How does a small protein grip a patch made mostly of short side chains and backbone? That is the chemical problem at this site on an H-type lectin domain-containing protein from Blautia, where strands and loops mix small nonpolar residues with polar and charged ones. The binder is a nanobody.

Target sequence: MAEVAGKKIKELELVTTVSGKDDLLIDTTPDTGSPQTKRISVGKFKEEMNRELNSALGGFQILTGRVDITPNANTPTAKAVVFSREFASAPVVITCPASSAPGTAITGTSASDVTKSGCNIYLTRSGTTTSTVMWVAIGPAK

Starting nanobody: QVQLVETGGGLVQPGGSLRLSCTASGFDFDKGYATWYRQAPGKQRELVAVIEGKTGKTNYTDSVRGRFTISRDNTKNMVYLQMNSLKPEDTAVYYCNVNANSSWGQGTQVTVSS

Predicted starting complex, target first:
Amino acid sequence: MAEVAGKKIKELELVTTVSGKDDLLIDTTPDTGSPQTKRISVGKFKEEMNRELNSALGGFQILTGRVDITPNANTPTAKAVVFSREFASAPVVITCPASSAPGTAITGTSASDVTKSGCNIYLTRSGTTTSTVMWVAIGPAK
Amino acid sequence: QVQLVETGGGLVQPGGSLRLSCTASGFDFDKGYATWYRQAPGKQRELVAVIEGKTGKTNYTDSVRGRFTISRDNTKNMVYLQMNSLKPEDTAVYYCNVNANSSWGQGTQVTVSS
Repeated sequence: MAEVAGKKIKELELVTTVSGKDDLLIDTTPDTGSPQTKRISVGKFKEEMNRELNSALGGFQILTGRVDITPNANTPTAKAVVFSREFASAPVVITCPASSAPGTAITGTSASDVTKSGCNIYLTRSGTTTSTVMWVAIGPAK
Repeated sequence: QVQLVETGGGLVQPGGSLRLSCTASGFDFDKGYATWYRQAPGKQRELVAVIEGKTGKTNYTDSVRGRFTISRDNTKNMVYLQMNSLKPEDTAVYYCNVNANSSWGQGTQVTVSS
């Protein structure tokens, strides 16, 4: 009985965390020829998995954030937001004041100049109190 | 009414540098913010960088972070975009804007090719 050199997978040391620089072994099966053992980095494998997950979710991406705006009284006041990840195209952006005084002191929030990389968030308030506007951006993932 | 004039574009090889300038007549940078956008042929305009006028805080999209630097000179009402390590995908017309102004300038063409 011939014994194959090497270790069974269960005999290897178990790790519980990985980094993008670590490698996975892959047996590849080309259209012609025999399977070959090659490697892929954990980082690259994660990219492939994320692409498949985005496809399964209909290709959408959701980003959220908060921005503090100090307005002039009764004057729409903007602040620019840069998205932490780009969209494939301009997303829909929804805004909401983080306030207990909606529709009285705070009369409006909105988004404009929406691009795949960022937008302008607006607040209108009767006074000058710095107010937080929460936002959600929903659109095609890149 | 705010008028925006972008200058400094040109043809440059990959890895090269350019500095874009923006003048914004009728605007006080200390009370707002300035942005750079870009638009490649057949694509939507995208935000590139932002600088707050009062605090000087900056932010960048991931595609340009570490390569581009937005800055301002409040005494001249000027906004700049220093573009280093340019790549072919940076080819676009670059626009500045201030406080989400509805009027745009003509932009300045940046072309990165060998």

Every structure and binding outcome here comes from computation rather than experiment. Numbering runs sequentially along each chain, not by an antibody scheme. Each mutant is built on and compared with the template, the best design so far.

## Mutant 1: position 32

Problem: Is Gly32Arg, in CDR1, predicted to weaken the interaction with the target?

Solution: Yes, the modelled interaction weakens. Gly32 has no lasting target contact, and with a long, positive arginine there the nanobody cannot be placed reliably. The contacts offer no explanation, and the starting design remains the template.

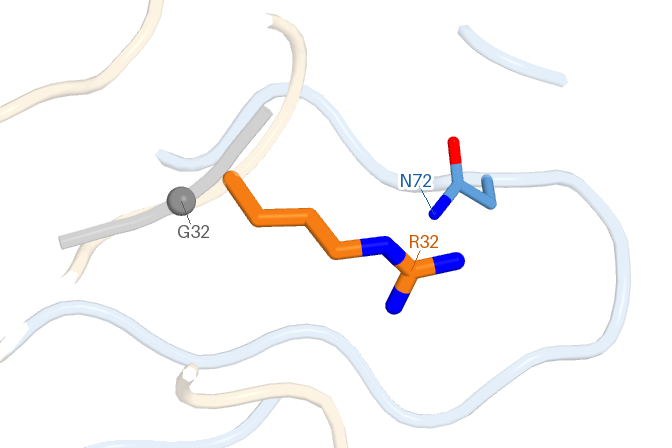
Gly32Arg near target Asn72, with the old side chain gray, the new one orange and target residues blue. These views use one predicted model apiece and draw its polar contacts as dashes; the text follows the consensus of the predictions, so the two can differ.

## Mutant 2: position 33

Problem: In the computational model, does Tyr33Gln, in CDR1, tighten or loosen the complex?

Solution: It tightens the modelled complex and becomes the template. Tyr33 lies against target Ala78, Lys79 and Ala80 and hydrogen-bonds to Asn120. The slimmer glutamine still touches Lys79 and Ala80 but bonds to the Ala80 backbone, suggesting that an amide suits this strand. Nearby, binder Leu47 gains contact with target Ala80 and binder Val50 with target Val82. Binder Glu46 also leaves the like-charged target Glu86, which may help.

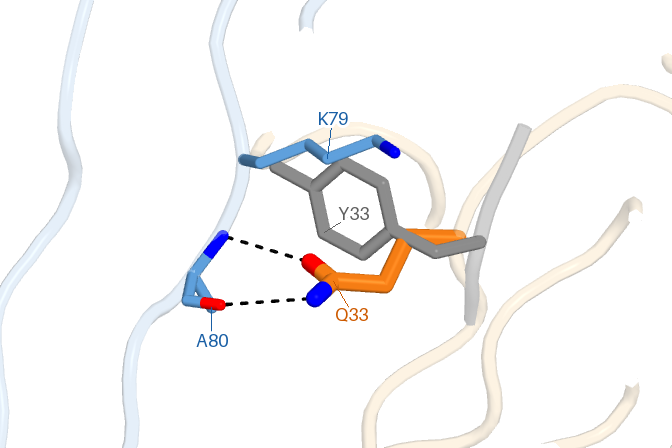
Tyr33Gln beside target Lys79 and Ala80, with the old binder laid onto the new pose.

## Mutant 3: positions 33, 50 and 59

Problem: What is the expected binding outcome of Gln33Met/Val50Ser/Asn59Asp, across CDR1 and CDR2?

Solution: Probably greatly diminished binding, with no dependable placement. Methionine cannot reproduce the hydrogen bond from Gln33 to target Ala80. Val50 and Asn59 both rest on the nonpolar target Val82, an unpromising partner for serine or aspartate. Any of these changes could be responsible.

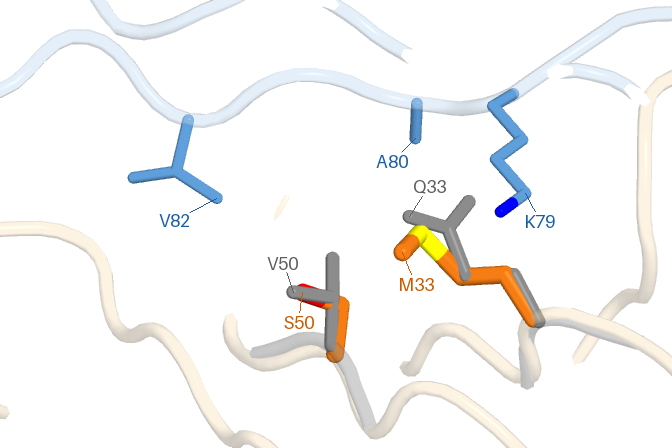
Gln33Met and Val50Ser laid onto the template's pose, near target Lys79, Ala80 and Val82.

## Mutant 4: positions 35, 50 and 99

Problem: The claim is that Thr35Ile/Val50Pro/Asn99Lys, touching every CDR, binds about as well as the template. True or false?

Solution: False; predicted binding is far worse, and the pose is uncertain. In the template, Thr35 grazes target Ala80, Asn99 grazes Ala78 and Val50 leans on Val82. Proline may distort the binder's strand, and lysine brings charge toward a nonpolar spot, but their effects cannot be separated.

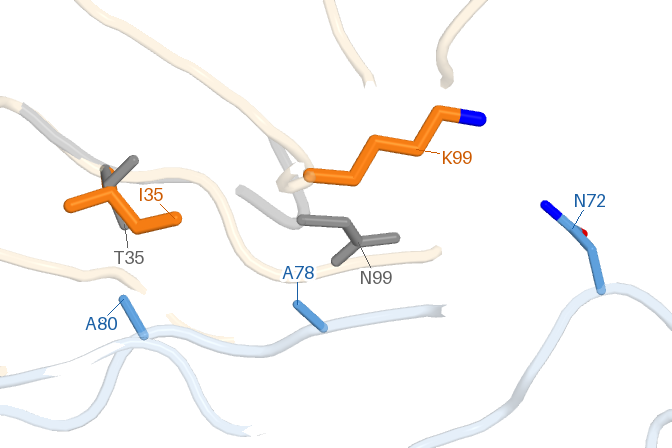
Asn99Lys and Thr35Ile laid onto the template's pose, near target Asn72, Ala78 and Ala80.

## Mutant 5: positions 52, 59 and 99

Problem: Would Glu52Arg/Asn59Tyr/Asn99Leu, in CDR2 and CDR3, be a gain or a loss for binding?

Solution: A large predicted loss, with no convincing complex. Binder Glu52 forms a salt bridge with target Lys79, so arginine would replace attraction with repulsion. That is a plausible cause, although the side chains facing target Val82 and Ala78 change too.

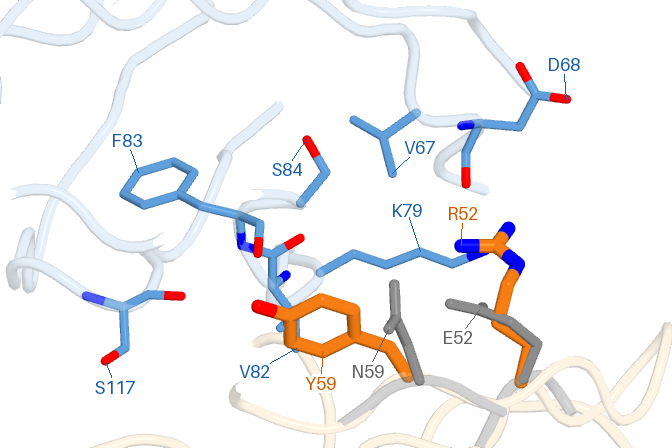
Glu52Arg and Asn59Tyr laid onto the template's pose, with target residues including Lys79, Val82 and Ser117.

## Mutant 6: position 52

Problem: Does Glu52Lys weaken the modelled interaction?

Solution: Yes, severely, and the model finds no trustworthy arrangement. This time the charge reversal stands alone. The likely reason is that a positive side chain forfeits the salt bridge to target Lys79 and repels it instead.

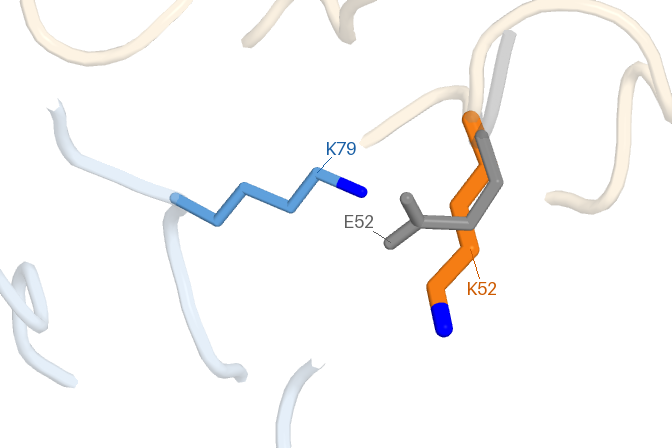
Glu52Lys near target Lys79.

## Mutant 7: position 52

Problem: In the model, does Glu52Asp tighten or loosen the complex?

Solution: Neither; predicted binding is about the same, so the template keeps glutamate. Aspartate is one carbon shorter but still pairs with target Lys79. Charge appears to matter more here than exact reach.

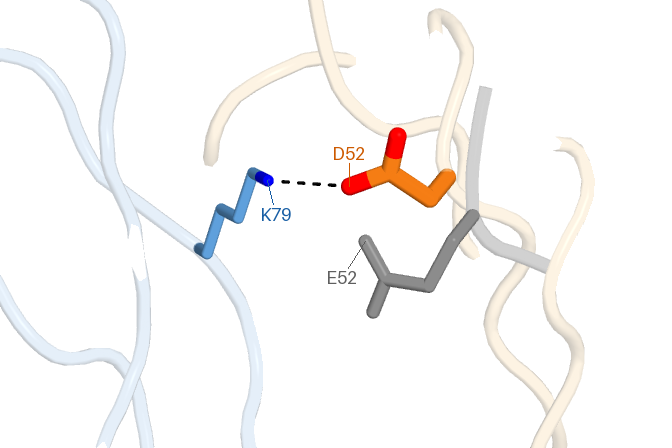
Glu52Asp beside target Lys79.

## Mutant 8: position 33

Problem: What binding outcome is expected from Gln33Lys?

Solution: Probably much poorer binding, with no settled pose. The substitution removes the neutral amide that bonds to the target's Ala80 backbone. It also puts a positive charge beside target Lys79, so repulsion is a reasonable inference.

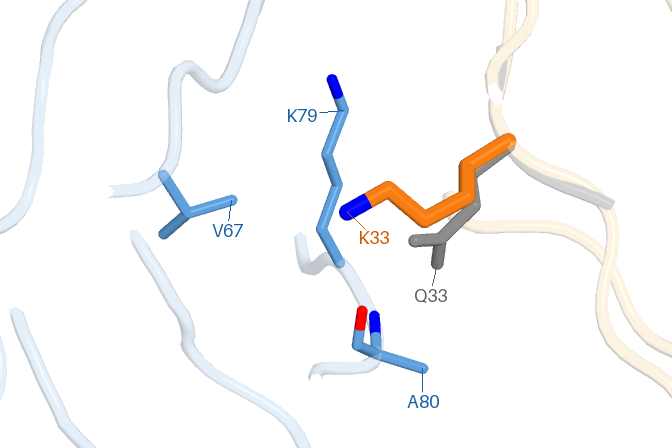
Gln33Lys laid onto the template's pose, near target Val67, Lys79 and Ala80.

## Mutant 9: position 101

Problem: Asn101Leu, in CDR3, and the template bind about equally. True or false?

Solution: True, according to the prediction, and Asn101 stays. Neither side chain keeps a steady hold on the target, so the added nonpolar surface presumably has nothing to bury itself against.

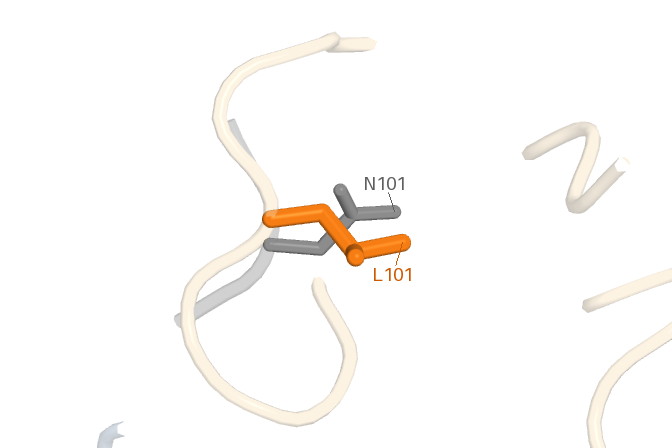
Asn101Leu, with no target residue close enough to be drawn.

## Mutant 10: position 59

Problem: Would Asn59Tyr be a gain or a loss for binding?

Solution: Neither one in the model, and the template is unchanged. The ring rests on target Val82, as asparagine does. Binder Asp62 gains a hydrogen bond to the backbone of target Glu86, without evident net benefit. This tolerance suggests that Tyr59 alone does not account for the result of mutant 5.

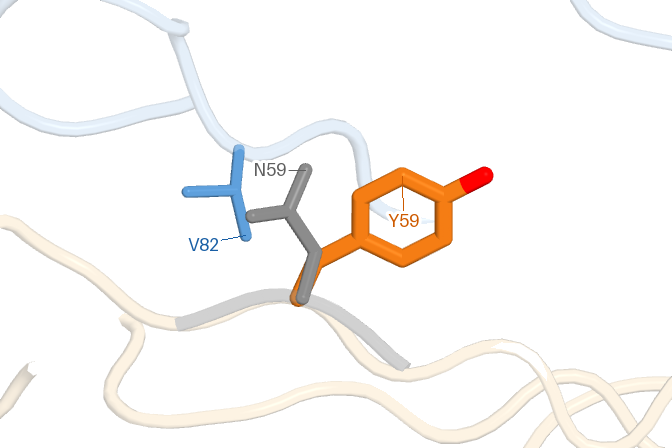
Asn59Tyr beside target Val82.

## Mutant 11: positions 33, 55 and 101

Problem: Is Gln33Tyr/Thr55Ser/Asn101Gly, spanning the CDRs, predicted to weaken the interaction?

Solution: Yes, greatly, and the binder's placement becomes doubtful. Thr55 and Asn101 have no persistent target contacts, whereas Gln33 bonds to the target's Ala80 backbone. Restoring tyrosine reverses an earlier gain and probably contributes, but the starting design holds a pose with it, so the other substitutions may also matter.

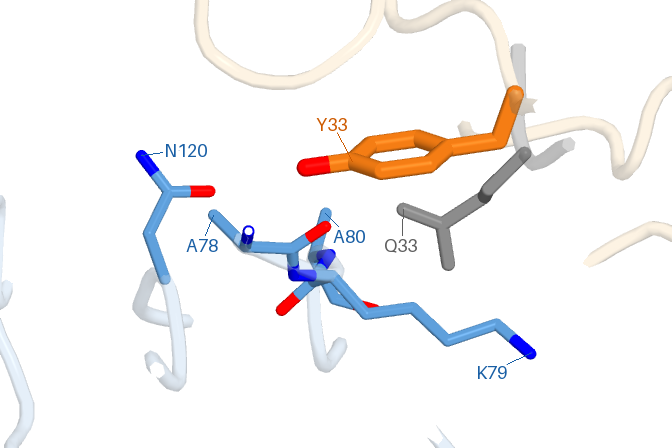
Gln33Tyr near target Ala78, Lys79, Ala80 and Asn120.

## Mutant 12: position 33

Problem: Does Gln33Arg tighten or loosen the computed complex?

Solution: It loosens the computed complex sharply, leaving no credible pose. Arginine can donate hydrogen bonds, but it is longer than glutamine and positive, like the neighboring target Lys79. Together with Gln33Lys, this suggests that the approach to the Ala80 backbone calls for a neutral side chain.

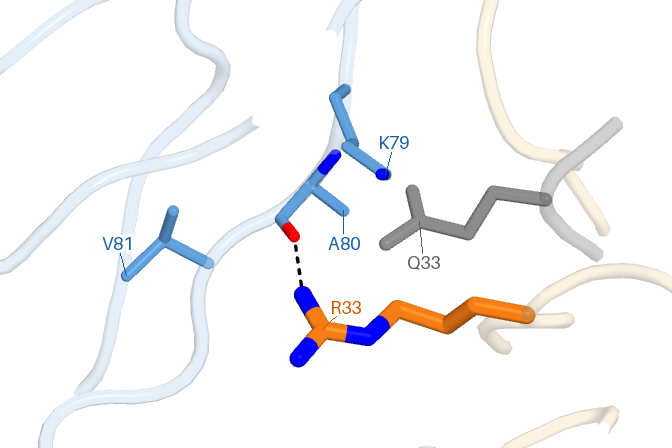
Gln33Arg near target Lys79, Ala80 and Val81.

## Mutant 13: positions 32, 35 and 99

Problem: What is the expected binding outcome of Gly32Arg/Thr35Ile/Asn99Leu, in CDR1 and CDR3?

Solution: Probably much improved binding, and this mutant becomes the template. Where glycine had no regular partner, Arg32 hydrogen-bonds to target Asn72 and the Thr70 backbone. Ile35 sits against target Ala80, which threonine only brushed. Leu99 turns a glancing contact into close contact with target Ala78 and Asn120, and its backbone bonds to that of Ala78. Binder Asn101 now meets target Thr75, while binder Ala100 leaves Asn120.

Nonpolar side chains plausibly suit these small alanines, but no single substitution can take the credit. Each appeared earlier in a poorer mutant, so context evidently matters.

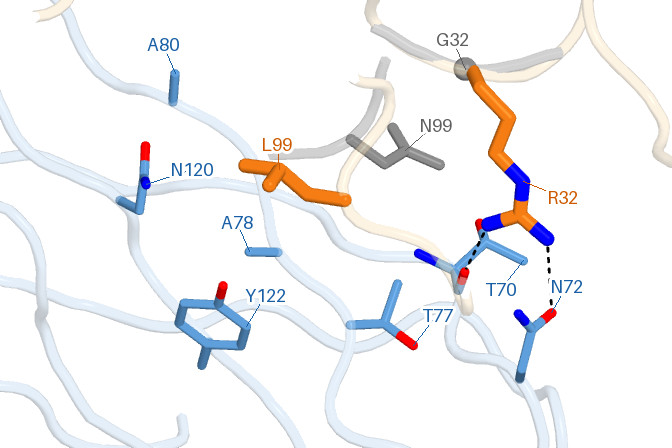
Asn99Leu and Gly32Arg with target residues including Thr70, Asn72, Ala78 and Asn120.

## Mutant 14: position 101

Problem: Asn101Gly binds about as well as the new template. True or false?

Solution: False; it is predicted to bind better and is carried forward as the template. Asn101 rests on target Thr75, while glycine only skims Thr75 and Pro76. Lighter contact does not itself explain the gain; glycine may let CDR3 settle more easily beside the target's loop.

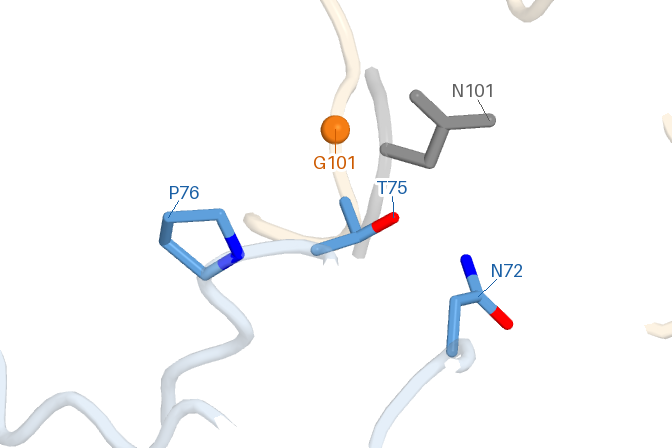
Asn101Gly near target Asn72, Thr75 and Pro76.

## Mutant 15: positions 32, 98 and 99

Problem: Would Arg32Ser/Val98Ile/Leu99Phe, in CDR1 and CDR3, be a gain or a loss?

Solution: A large predicted loss. Serine makes none of arginine's bonds to target Thr70 and Asn72, and Ile98 loses valine's faint contact with Ala78. Phe99 lies on target Thr77, giving up leucine's hold on Ala78 and Asn120. The binder's Tyr37 also loses close contact with Asn120, and its Ala100 backbone no longer bonds to Asn72. The blame cannot be apportioned.

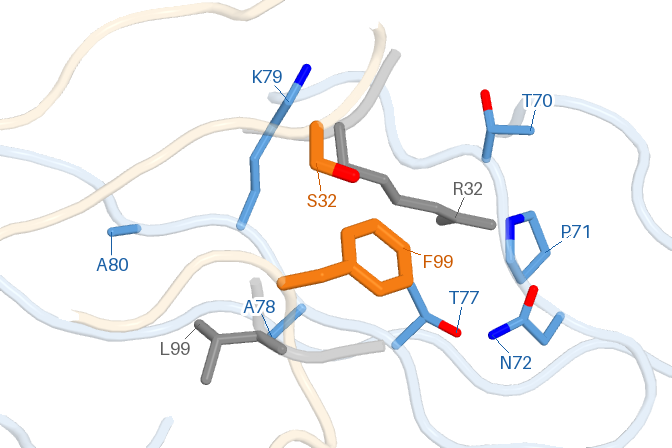
Leu99Phe and Arg32Ser with target residues including Thr70, Asn72, Thr77 and Ala78.

## Mutant 16: position 99

Problem: Does Leu99Tyr weaken the predicted interaction?

Solution: Yes, by a wide margin in the model. Tyrosine still touches target Ala78 and Asn120 and even adds a hydrogen bond to Asn120, but the backbone pairing with Ala78 disappears. So do the close contact of binder Tyr37 with Asn120 and the bond from binder Ala100 to Asn72. The ring probably holds CDR3 out of position.

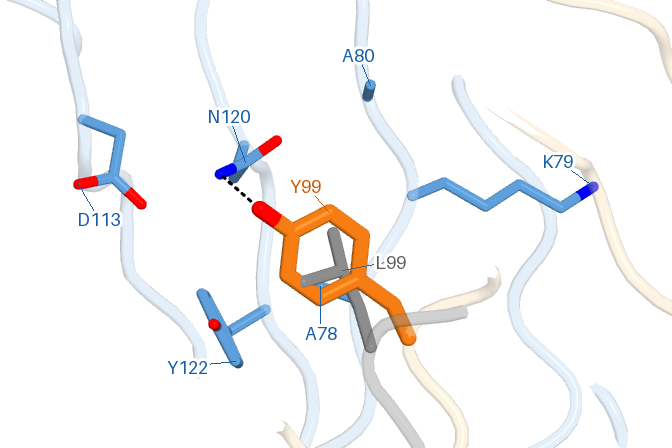
Leu99Tyr with target residues including Ala78, Asn120 and Tyr122.

## Mutant 17: position 32

Problem: In the computational model, does Arg32Met tighten or loosen the complex?

Solution: It loosens the modelled complex. Methionine is long but lacks arginine's hydrogen-bond donors, and it finds no stable contact in place of target Thr70 and Asn72. Binder Tyr37 also loses close contact with target Asn120. Arginine's polar tip seems valuable in this template, although arginine is unfavorable in the starting design.

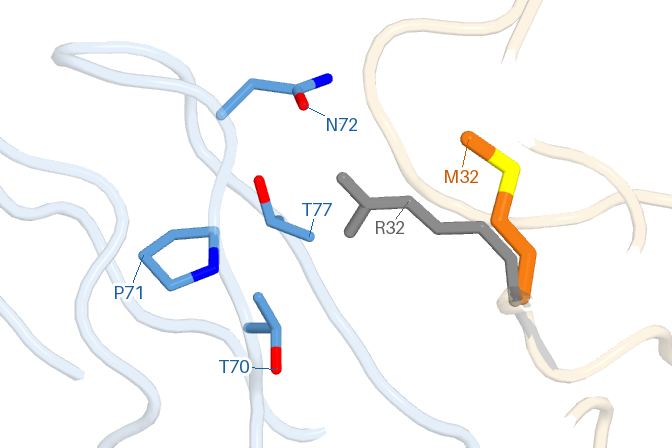
Arg32Met near target Thr70, Pro71, Asn72 and Thr77.

## Mutant 18: position 99

Problem: What binding outcome is expected from Leu99Pro?

Solution: Probably diminished binding, and the template stands. Proline touches target Ala78 and Lys79, but it has no backbone NH, which may explain why the pairing with Ala78 is lost. The pose shifts: binder Arg32 releases target Thr70 and Asn72, binder Tyr37 loses its bond to Asn120, and binder Glu46 approaches the like-charged Glu86. New contacts from binder Leu47 to target Ser117 and Gly118 apparently do not compensate.

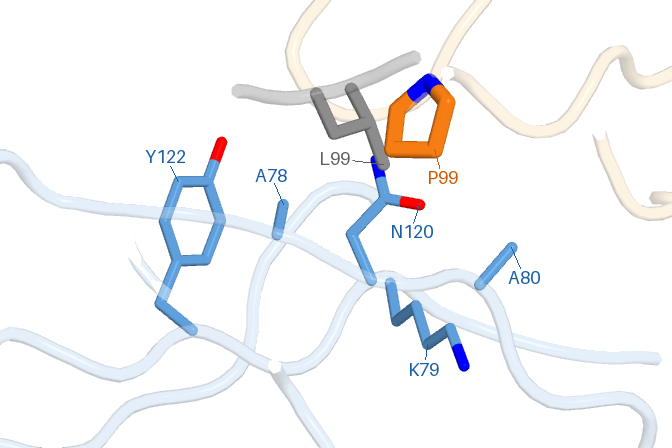
Leu99Pro with target residues including Ala78, Lys79 and Asn120.

## What this target wants

The best design is mutant 14, carrying Gly32Arg/Tyr33Gln/Thr35Ile/Asn99Leu/Asn101Gly. It is predicted to bind far better than the starting nanobody, through a confidently modelled interface.

Final nanobody: QVQLVETGGGLVQPGGSLRLSCTASGFDFDKRQAIWYRQAPGKQRELVAVIEGKTGKTNYTDSVRGRFTISRDNTKNMVYLQMNSLKPEDTAVYYCNVLAGSSWGQGTQVTVSS

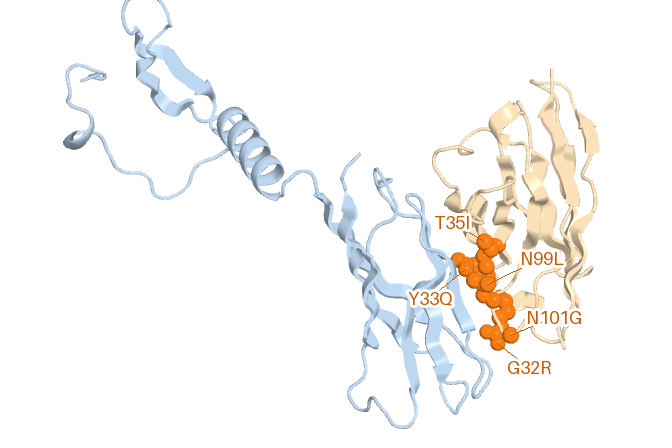
The final complex, with the target pale blue, the binder pale orange and side chains that differ from the start as orange spheres.

The predictions favor a binder that hydrogen-bonds to the target's backbone along Ala78 to Ala80, using a neutral glutamine at 33 and the main chain of Leu99. They favor an acid at 52, either glutamate or aspartate, for target Lys79. Aliphatic side chains cover the nonpolar patch: Leu99 on target Ala78, and Ile35, Leu47 and Val50 around Ala80 and Val82, though those three are not tested individually.

With Gln33, Ile35 and Leu99 present, the model prefers arginine at 32, reaching target Thr70 and Asn72, and glycine at 101. Framework Tyr37 adds a bond to target Asn120, while position 59 tolerated either asparagine or tyrosine when tested.

The predictions argue against positive charge at 33 or 52, tyrosine at 33, and an aromatic ring or proline at 99, where an extra side-chain hydrogen bond appears a poor trade for the backbone pairing.